Shaping a minibinder against a DUF1934 domain-containing protein

The surface our binder covers is a stretch of strands, rich in hydrophobic side chains and bordered by more polar loops. It belongs to a DUF1934 domain-containing protein, and our 64-residue minibinder meets it with helix 1, the loop that follows, helix 3 and its final residue.

The target: MKINFKSTILAQNTDEPNVIQFTAEVEKTSNEEYQVYDFREPSENIRNRIEISHDQKRINIFAGTVYVELLWQQEAHFTLSVTGPENQLIEMPITSVWNKKEFSENKYSFEYELFAPNGLEQMKLGDYHIVLTIEE

The starting binder: MKREDLKELLQKLHKQVFFNGFSVSDEEVDEFLDEVDDEINDDVSKEQVVDFFLRFLQYLDEKR

A model of the two together, with the target as the first chain:
């Protein structure tokens, strides 16, 4: 079983989108809450895991140290973390907004935005479009 | 926090937010850090790192 993964990212601070696309071997599993897709990005062997809730209203994305939570037509709030040179943990609150999806048996297309708090305002970080295509 | 440590943290945060598909040049980060050099000292807190990161993104946006 194979997955074609495509991400298109338009960062707020740039005029040109960045596109990442690859095909990989995928393991499709299921648990009580999620349909799960596990695969590895082939150039650097980075583990990817995508969890799609059975009602298709929640997506969790793990790609190496990257983590994203999405809730259909709701804000999701999560924390992004990095570890500094003296083992200090830096945490940044993130809000995601997910209002566009096109799902079929073998294709998941979804678009979302990320925001970070900046004083009393929310600062938009970028627009994200992910397309997963499952190939037998 | 030393300037070199702040630079590493800004680059790590950028990779986390925009995936590994985006990079910022050392020159871009150094130019920003030069503009805020008087704010960089041993007392820089974890919350201030996030503030520097958001200001760095605004700096990049303004240069277009």
């Amino acid at each position: 079983m194979k997955i074609n993964f495509k991400s298109t990212i338009l960062a707020q601070n740039t005029d040109e989108p960045n596109v990442i696309q690859f095909t990989a071997e995928v393991e499709k599993t299921s648990n009580e809450e999620y349909q799960v897709y596990d695969f590895r990005e082939p150039s650097e062997n980075i583990r990817n895991r995508i969890e799609i809730s059975h009602d298709q209203k929640r997506i969790n994305i793990f790609a190496g140290t990257v983590y994203v939570e999405l809730l259909w037509q709701q804000e999701a709030h999560f924390t992004l973390s990095v570890t500094g040179p003296e083992n200090q943990l830096i945490e940044m609150p993130i809000t995601s907004v997910w209002n566009k999806k096109e799902f079929s048996e073998n294709k998941y297309s979804f678009e979302y935005e990320l925001f970070a708090p900046n004083g009393l305002e929310q600062m938009k970080l970028g627009d994200y479009h992910i397309v997963l295509t499952i190939e037998e | 926090m030393k300037r070199e440590d702040l630079k590493e943290l800004l680059q790590k945060l950028h990779k986390q937010v925009f995936f590994n598909g985006f990079s910022v040049s050392d020159e871009e980060v150094d130019e920003f850090l030069d503009e805020v050099d008087d704010e960089i000292n041993d007392d820089v807190s974890k919350e201030q790192v996030v503030d520097f990161f958001l200001r760095f993104l605004q700096y990049l946006d303004e240069k277009r």

Every structure here is modeled and every effect on binding is a prediction, with nothing measured. Residues belong to the binder unless I assign them to the target, and the starting design is our first running best.

1. With Leu9 to Trp, Val17 to Leu and Phe18 to Leu in place, the target is predicted to be engaged far worse than by the running best. These all lie in helix 1, where Trp9 and Leu17 reach more of the surface. Leu18, however, gives up the ring's contacts with target Ala11 and Leu125, and Lys12 loses target Val82 and Thr83. Those losses may outweigh the added packing.

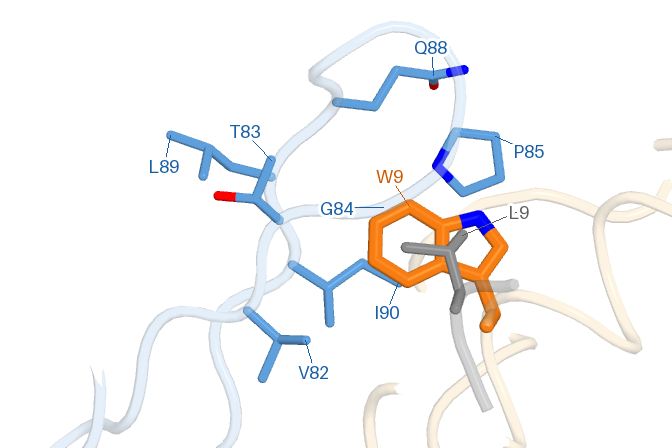
Leu9 to Trp beside target Val82, Pro85 and Ile90, with the old side chain gray, the new one orange and target residues blue. In every panel, a dashed line is a polar contact in that particular model; only those that persist from model to model count as bonds in the text.

2. With Phe18 to Lys, Lys46 to Met and Leu60 to Tyr introduced, computed affinity falls sharply. Lys18 trades nonpolar packing for a hydrogen bond to the backbone of target Leu125. In helix 3, Met46 adds target Gln88, while Tyr60 only grazes target Asn13. A charge in a hydrophobic site is a plausible cost, and we keep the starting design.

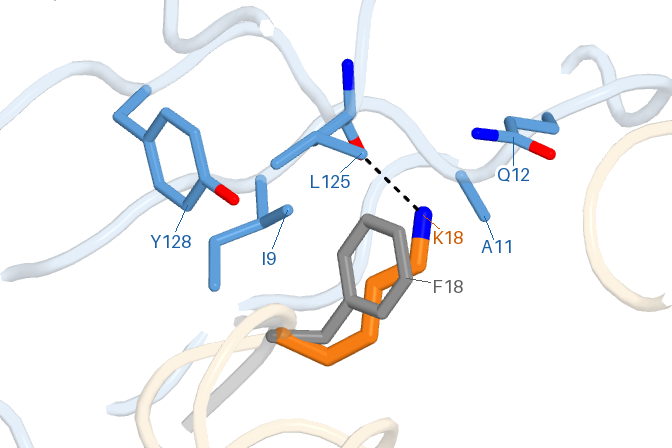
Phe18 to Lys among target Ala11, Leu125 and Tyr128.

3. For Leu13 to Ile, Phe22 to Val and Asp61 to Ser, the predicted effect on binding is about null. Ile13 keeps target Val82 and adds Met92, while Val22, in the loop, retains only target Asn18. Either the ring's wider contacts matter little or the mutations offset one another, and none is kept.

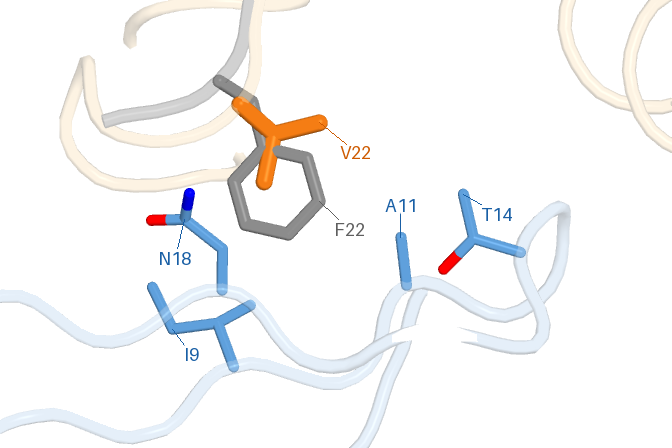
Phe22 to Val beside target Ile9, Ala11, Thr14 and Asn18.

4. With Tyr59 to Phe in place, the target is expected to be engaged about as well as by the running best. Neither ring at this helix 3 position makes lasting contact with the target, which probably explains why the hydroxyl is dispensable. Tyr59 stays.

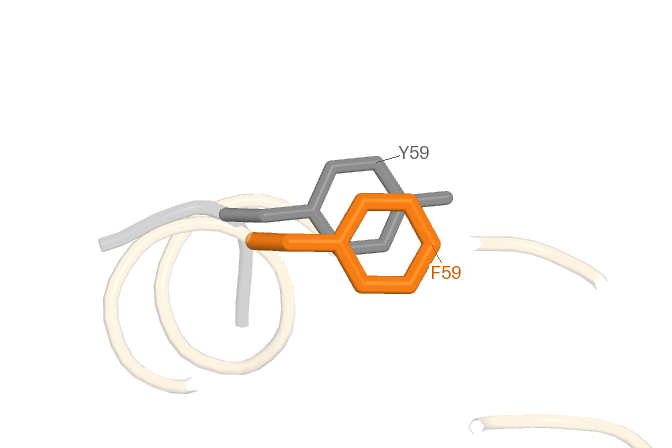
Tyr59 to Phe, with no target residue near enough to draw.

5. With Phe18 to Pro, Leu60 to Lys and Asp61 to Pro introduced, modeled affinity drops steeply. Pro18 scarcely reaches the target, and positions 60 and 61 both let go of target Asn13. Proline also lacks the amide hydrogen that helices use, so backbone strain may compound the lost packing. We keep none of these.

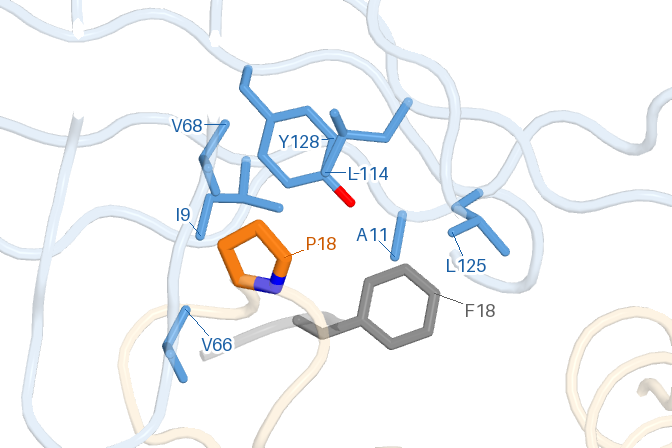
Phe18 to Pro near target Ile9, Ala11, Leu125 and Tyr128.

6. For Asp5 to Thr, Lys12 to Leu and Asp51 to Gln, the predicted effect on binding is favorable. Thr5 still rests on target Pro85, and Gln51 has no stable partner on the target. Leu12 gives up a hydrogen bond to the backbone of target Thr83 but offers target Val82 a fully nonpolar neighbor, and Leu13 now reaches target Ile90. A better hydrophobic match is plausible, though we cannot divide the credit. All three mutations enter the running best.

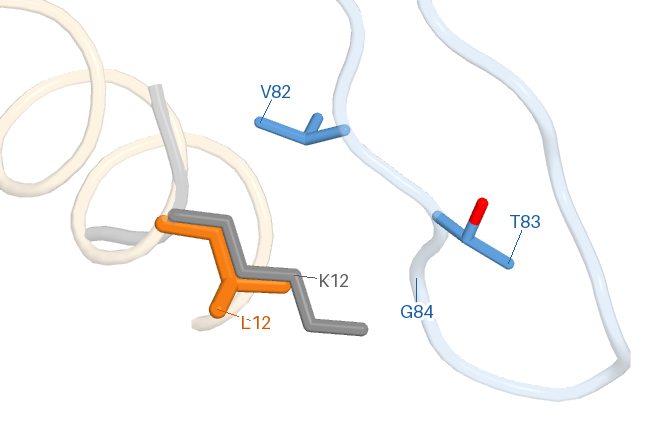
Lys12 to Leu beside target Val82, Thr83 and Gly84.

7. With Leu9 to Ile in place, modeled engagement is about level with the running best. Ile9 keeps target Ile90 and adds Gly84, while Leu13 loses its own contact with target Ile90. This looks like an even trade between similar side chains, and Leu9 stays.

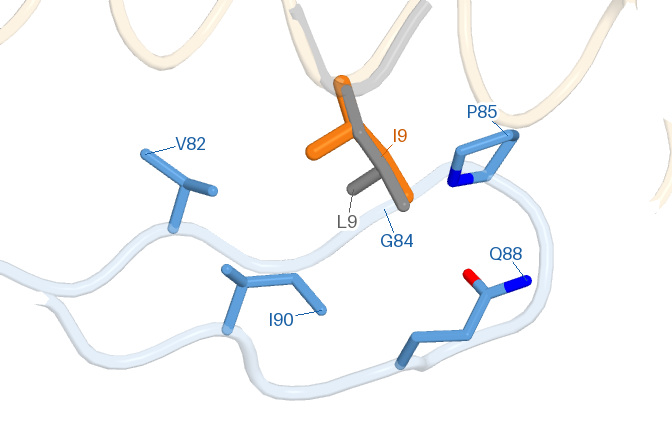
Leu9 to Ile near target Val82, Gly84 and Ile90.

8. With Thr5 to Val, Val49 to Ile and Leu57 to Ile introduced, predicted affinity falls. The new side chains keep their respective target partners, Pro85, Ile90 and Met123, so local contacts do not explain the result. Farther away, Gln16 loses a hydrogen bond to the backbone of target Thr65, and Arg64 stops lying against target Asn13 and Thr14. The variant is set aside.

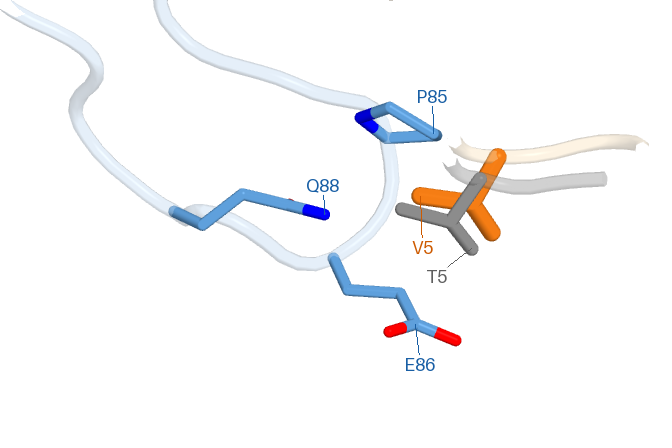
Thr5 to Val beside target Pro85, Glu86 and Gln88.

9. For Gly21 to Asn, the computed effect on binding is favorable. Glycine in this loop offers a backbone hydrogen bond to target Asn18. Asparagine instead bonds to target Ser7 and lies against target Ile9 and Ile20, suggesting that a compact polar side chain suits this mixed patch. Here the credit belongs to one mutation, and Asn21 is carried forward.

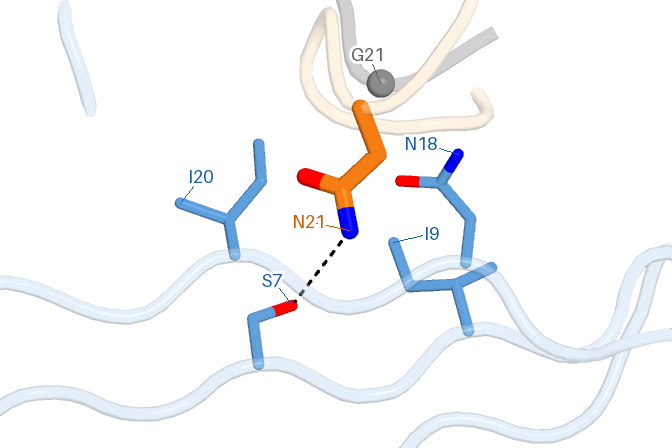
Gly21 to Asn among target Ser7, Ile9, Asn18 and Ile20.

10. With Leu9 to Phe, Phe18 to Glu and Lys46 to Glu in place, the target is predicted to be held far more weakly than by the running best. Phe9 spreads across more surface and Glu46 keeps target Ile90, but Glu18 merely brushes target Ile9 and Ala11. A carboxylate is probably a poor substitute for the ring, and the running best stands.

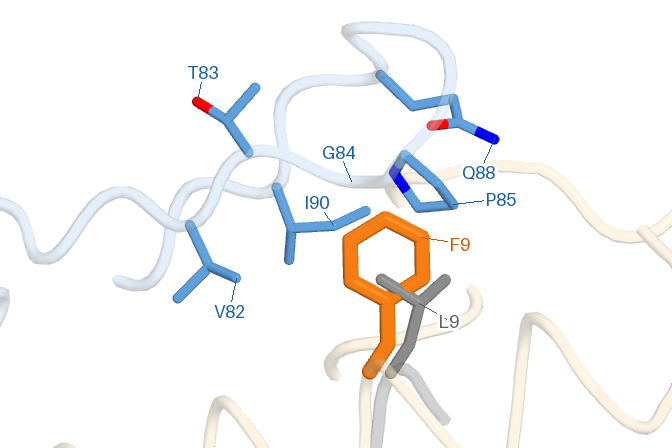
Leu9 to Phe near target Val82, Gly84, Gln88 and Ile90.

11. With Gln16 to Asp, Val17 to Ala and Phe18 to Asp introduced, expected affinity falls a long way. Asp16 still bonds to target Thr65 but loses the hydrogen bonds to the target backbone. Positions 17 and 18 both leave target Leu125, with Asp18 bonding to target Asn18 instead. Shortening this end of helix 1 and adding charge seems to strip away useful packing, so nothing is kept.

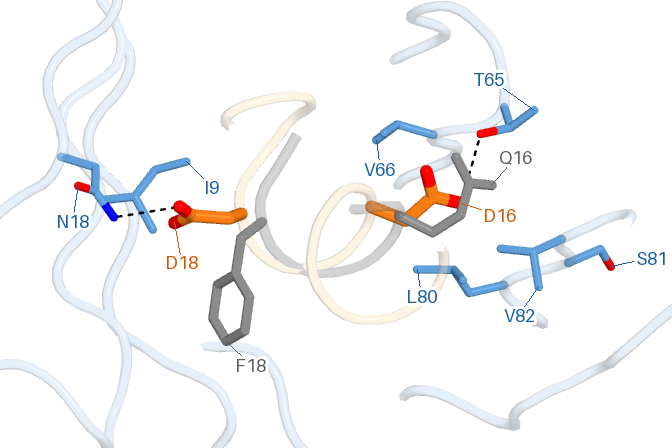
Gln16 to Asp and Phe18 to Asp near target Asn18, Thr65, Leu80 and Val82.

12. For Asn21 to Tyr, Asp61 to Trp and Arg64 to Tyr, the predicted effect on binding is unfavorable. Tyr21 keeps target Ile20 but loses Ser7 and Ile9. Trp61 gains target Gln12 and Met123, while Tyr64 surrenders arginine's hydrogen bonds and its salt bridge to target Asp15. The polar losses may dominate, and we leave this variant behind.

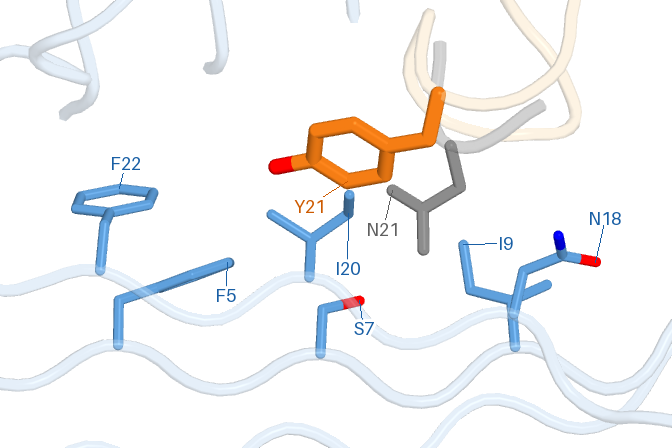
Asn21 to Tyr beside target Ser7, Ile9 and Ile20.

13. With Lys46 to Phe, Leu54 to Tyr and Arg64 to Thr in place, computed engagement is far worse than for the running best. Phe46 adds target Gln88, and Tyr54 bonds to the backbone of target Pro117. Thr64 holds target Asn13 but cannot form the salt bridge, and Thr5 slips off target Pro85. These contacts only partly explain so large a drop, and the running best is unchanged.

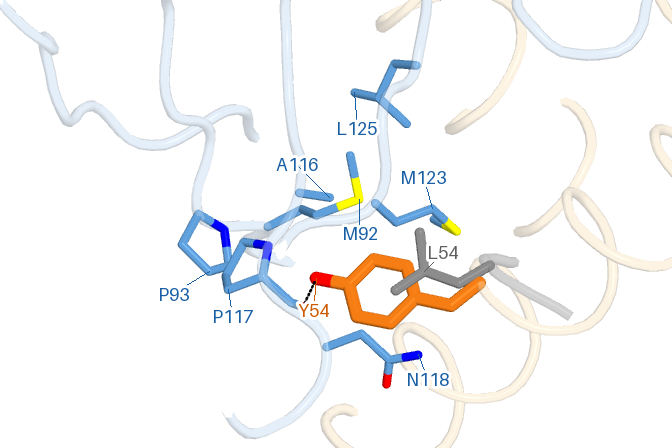
Leu54 to Tyr among target Met92, Ala116, Pro117 and Met123.

14. With Phe19 to Gly, Asn20 to His and Asp61 to Glu introduced, predicted affinity rises. Gly19 gives up packing against target Ile9 and Val66. But where Asn20 has no lasting contact, His20 meets target Ile20 and Ile46 and hydrogen-bonds to target Glu41. Phe18 and Asn21 also gain hydrogen bonds, while Glu61 stays on target Asn13. Glycine's flexibility may let the loop settle differently, and all three mutations go forward together.

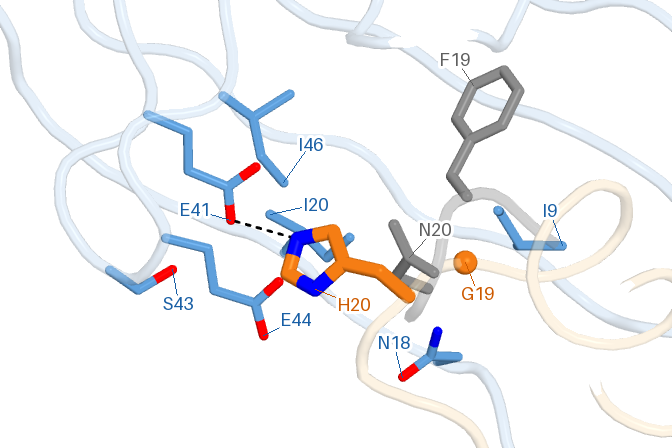
Phe19 to Gly and Asn20 to His near target Ile9, Ile20, Glu41 and Ile46.

15. For Leu13 to Val, Phe18 to Leu and Arg64 to Phe, the modeled effect on binding is strongly unfavorable. Val13 no longer reaches target Ile90, and Leu18 loses target Leu125. Phe64 still lies along the target loop, but without hydrogen bonds or a salt bridge. Any of these losses could contribute, and none of the mutations is kept.

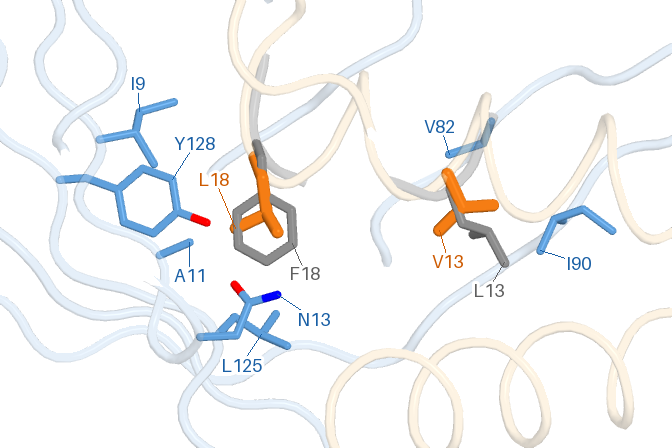
Phe18 to Leu and Leu13 to Val near target Ala11, Val82, Ile90 and Leu125.

16. With Val17 to Leu, Phe18 to Tyr and Phe22 to Trp in place, the target is predicted to be engaged about as well as by the running best. Tyr18 preserves the ring's contacts with target Ala11 and Leu125 and bonds to the latter's backbone. Leu17 adds target Leu80, and Trp22 adds target Ala11. The extra bulk seems tolerated without clear benefit, so the running best stands.

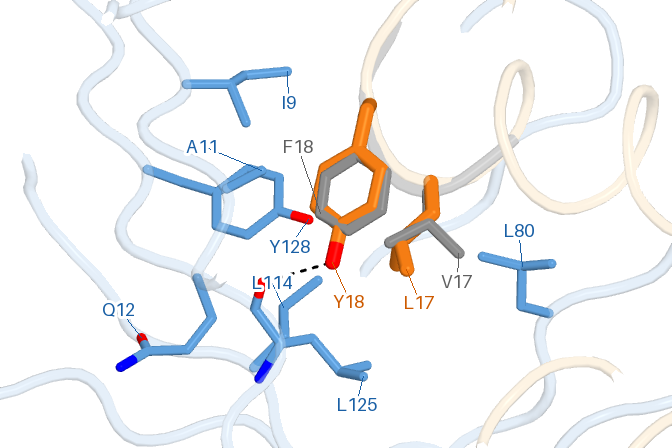
Phe18 to Tyr and Val17 to Leu among target Ala11, Leu80, Leu125 and Tyr128.

Our overall best is variant 14, predicted to bind far better than the start, with a confidently modeled interface. It carries Asp5 to Thr, Lys12 to Leu, Phe19 to Gly, Asn20 to His, Gly21 to Asn, Asp51 to Gln and Asp61 to Glu.

Its sequence: MKRETLKELLQLLHKQVFGHNFSVSDEEVDEFLDEVDDEINDDVSKEQVVQFFLRFLQYLEEKR

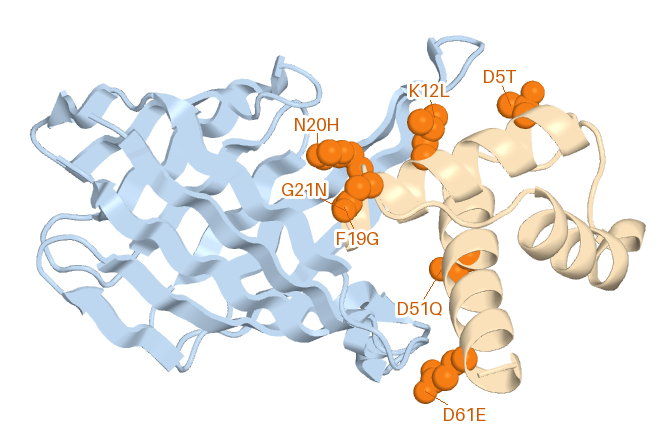
The final complex, with the target pale blue, the binder pale orange and side chains that differ from the start as orange spheres.

So what does this target want? The predictions favor leucines at binder positions 9, 12 and 13 over target Val82 and Ile90, with a nonpolar face of helix 3 covering target Met92 and Met123. They favor an aromatic ring at position 18: every variant with a nonaromatic residue there does far worse, although each carries other mutations too. In the loop they favor Asn21, and Gly19 together with His20, which reaches target Glu41. At the tail they favor Arg64 facing target Asp15, since every variant replacing it fares worse, even though its salt bridge can lapse without a clear penalty. They argue against charge or proline at position 18, and against enlarging side chains for extra contact while giving up that ring or the polar residues at 21 and 64.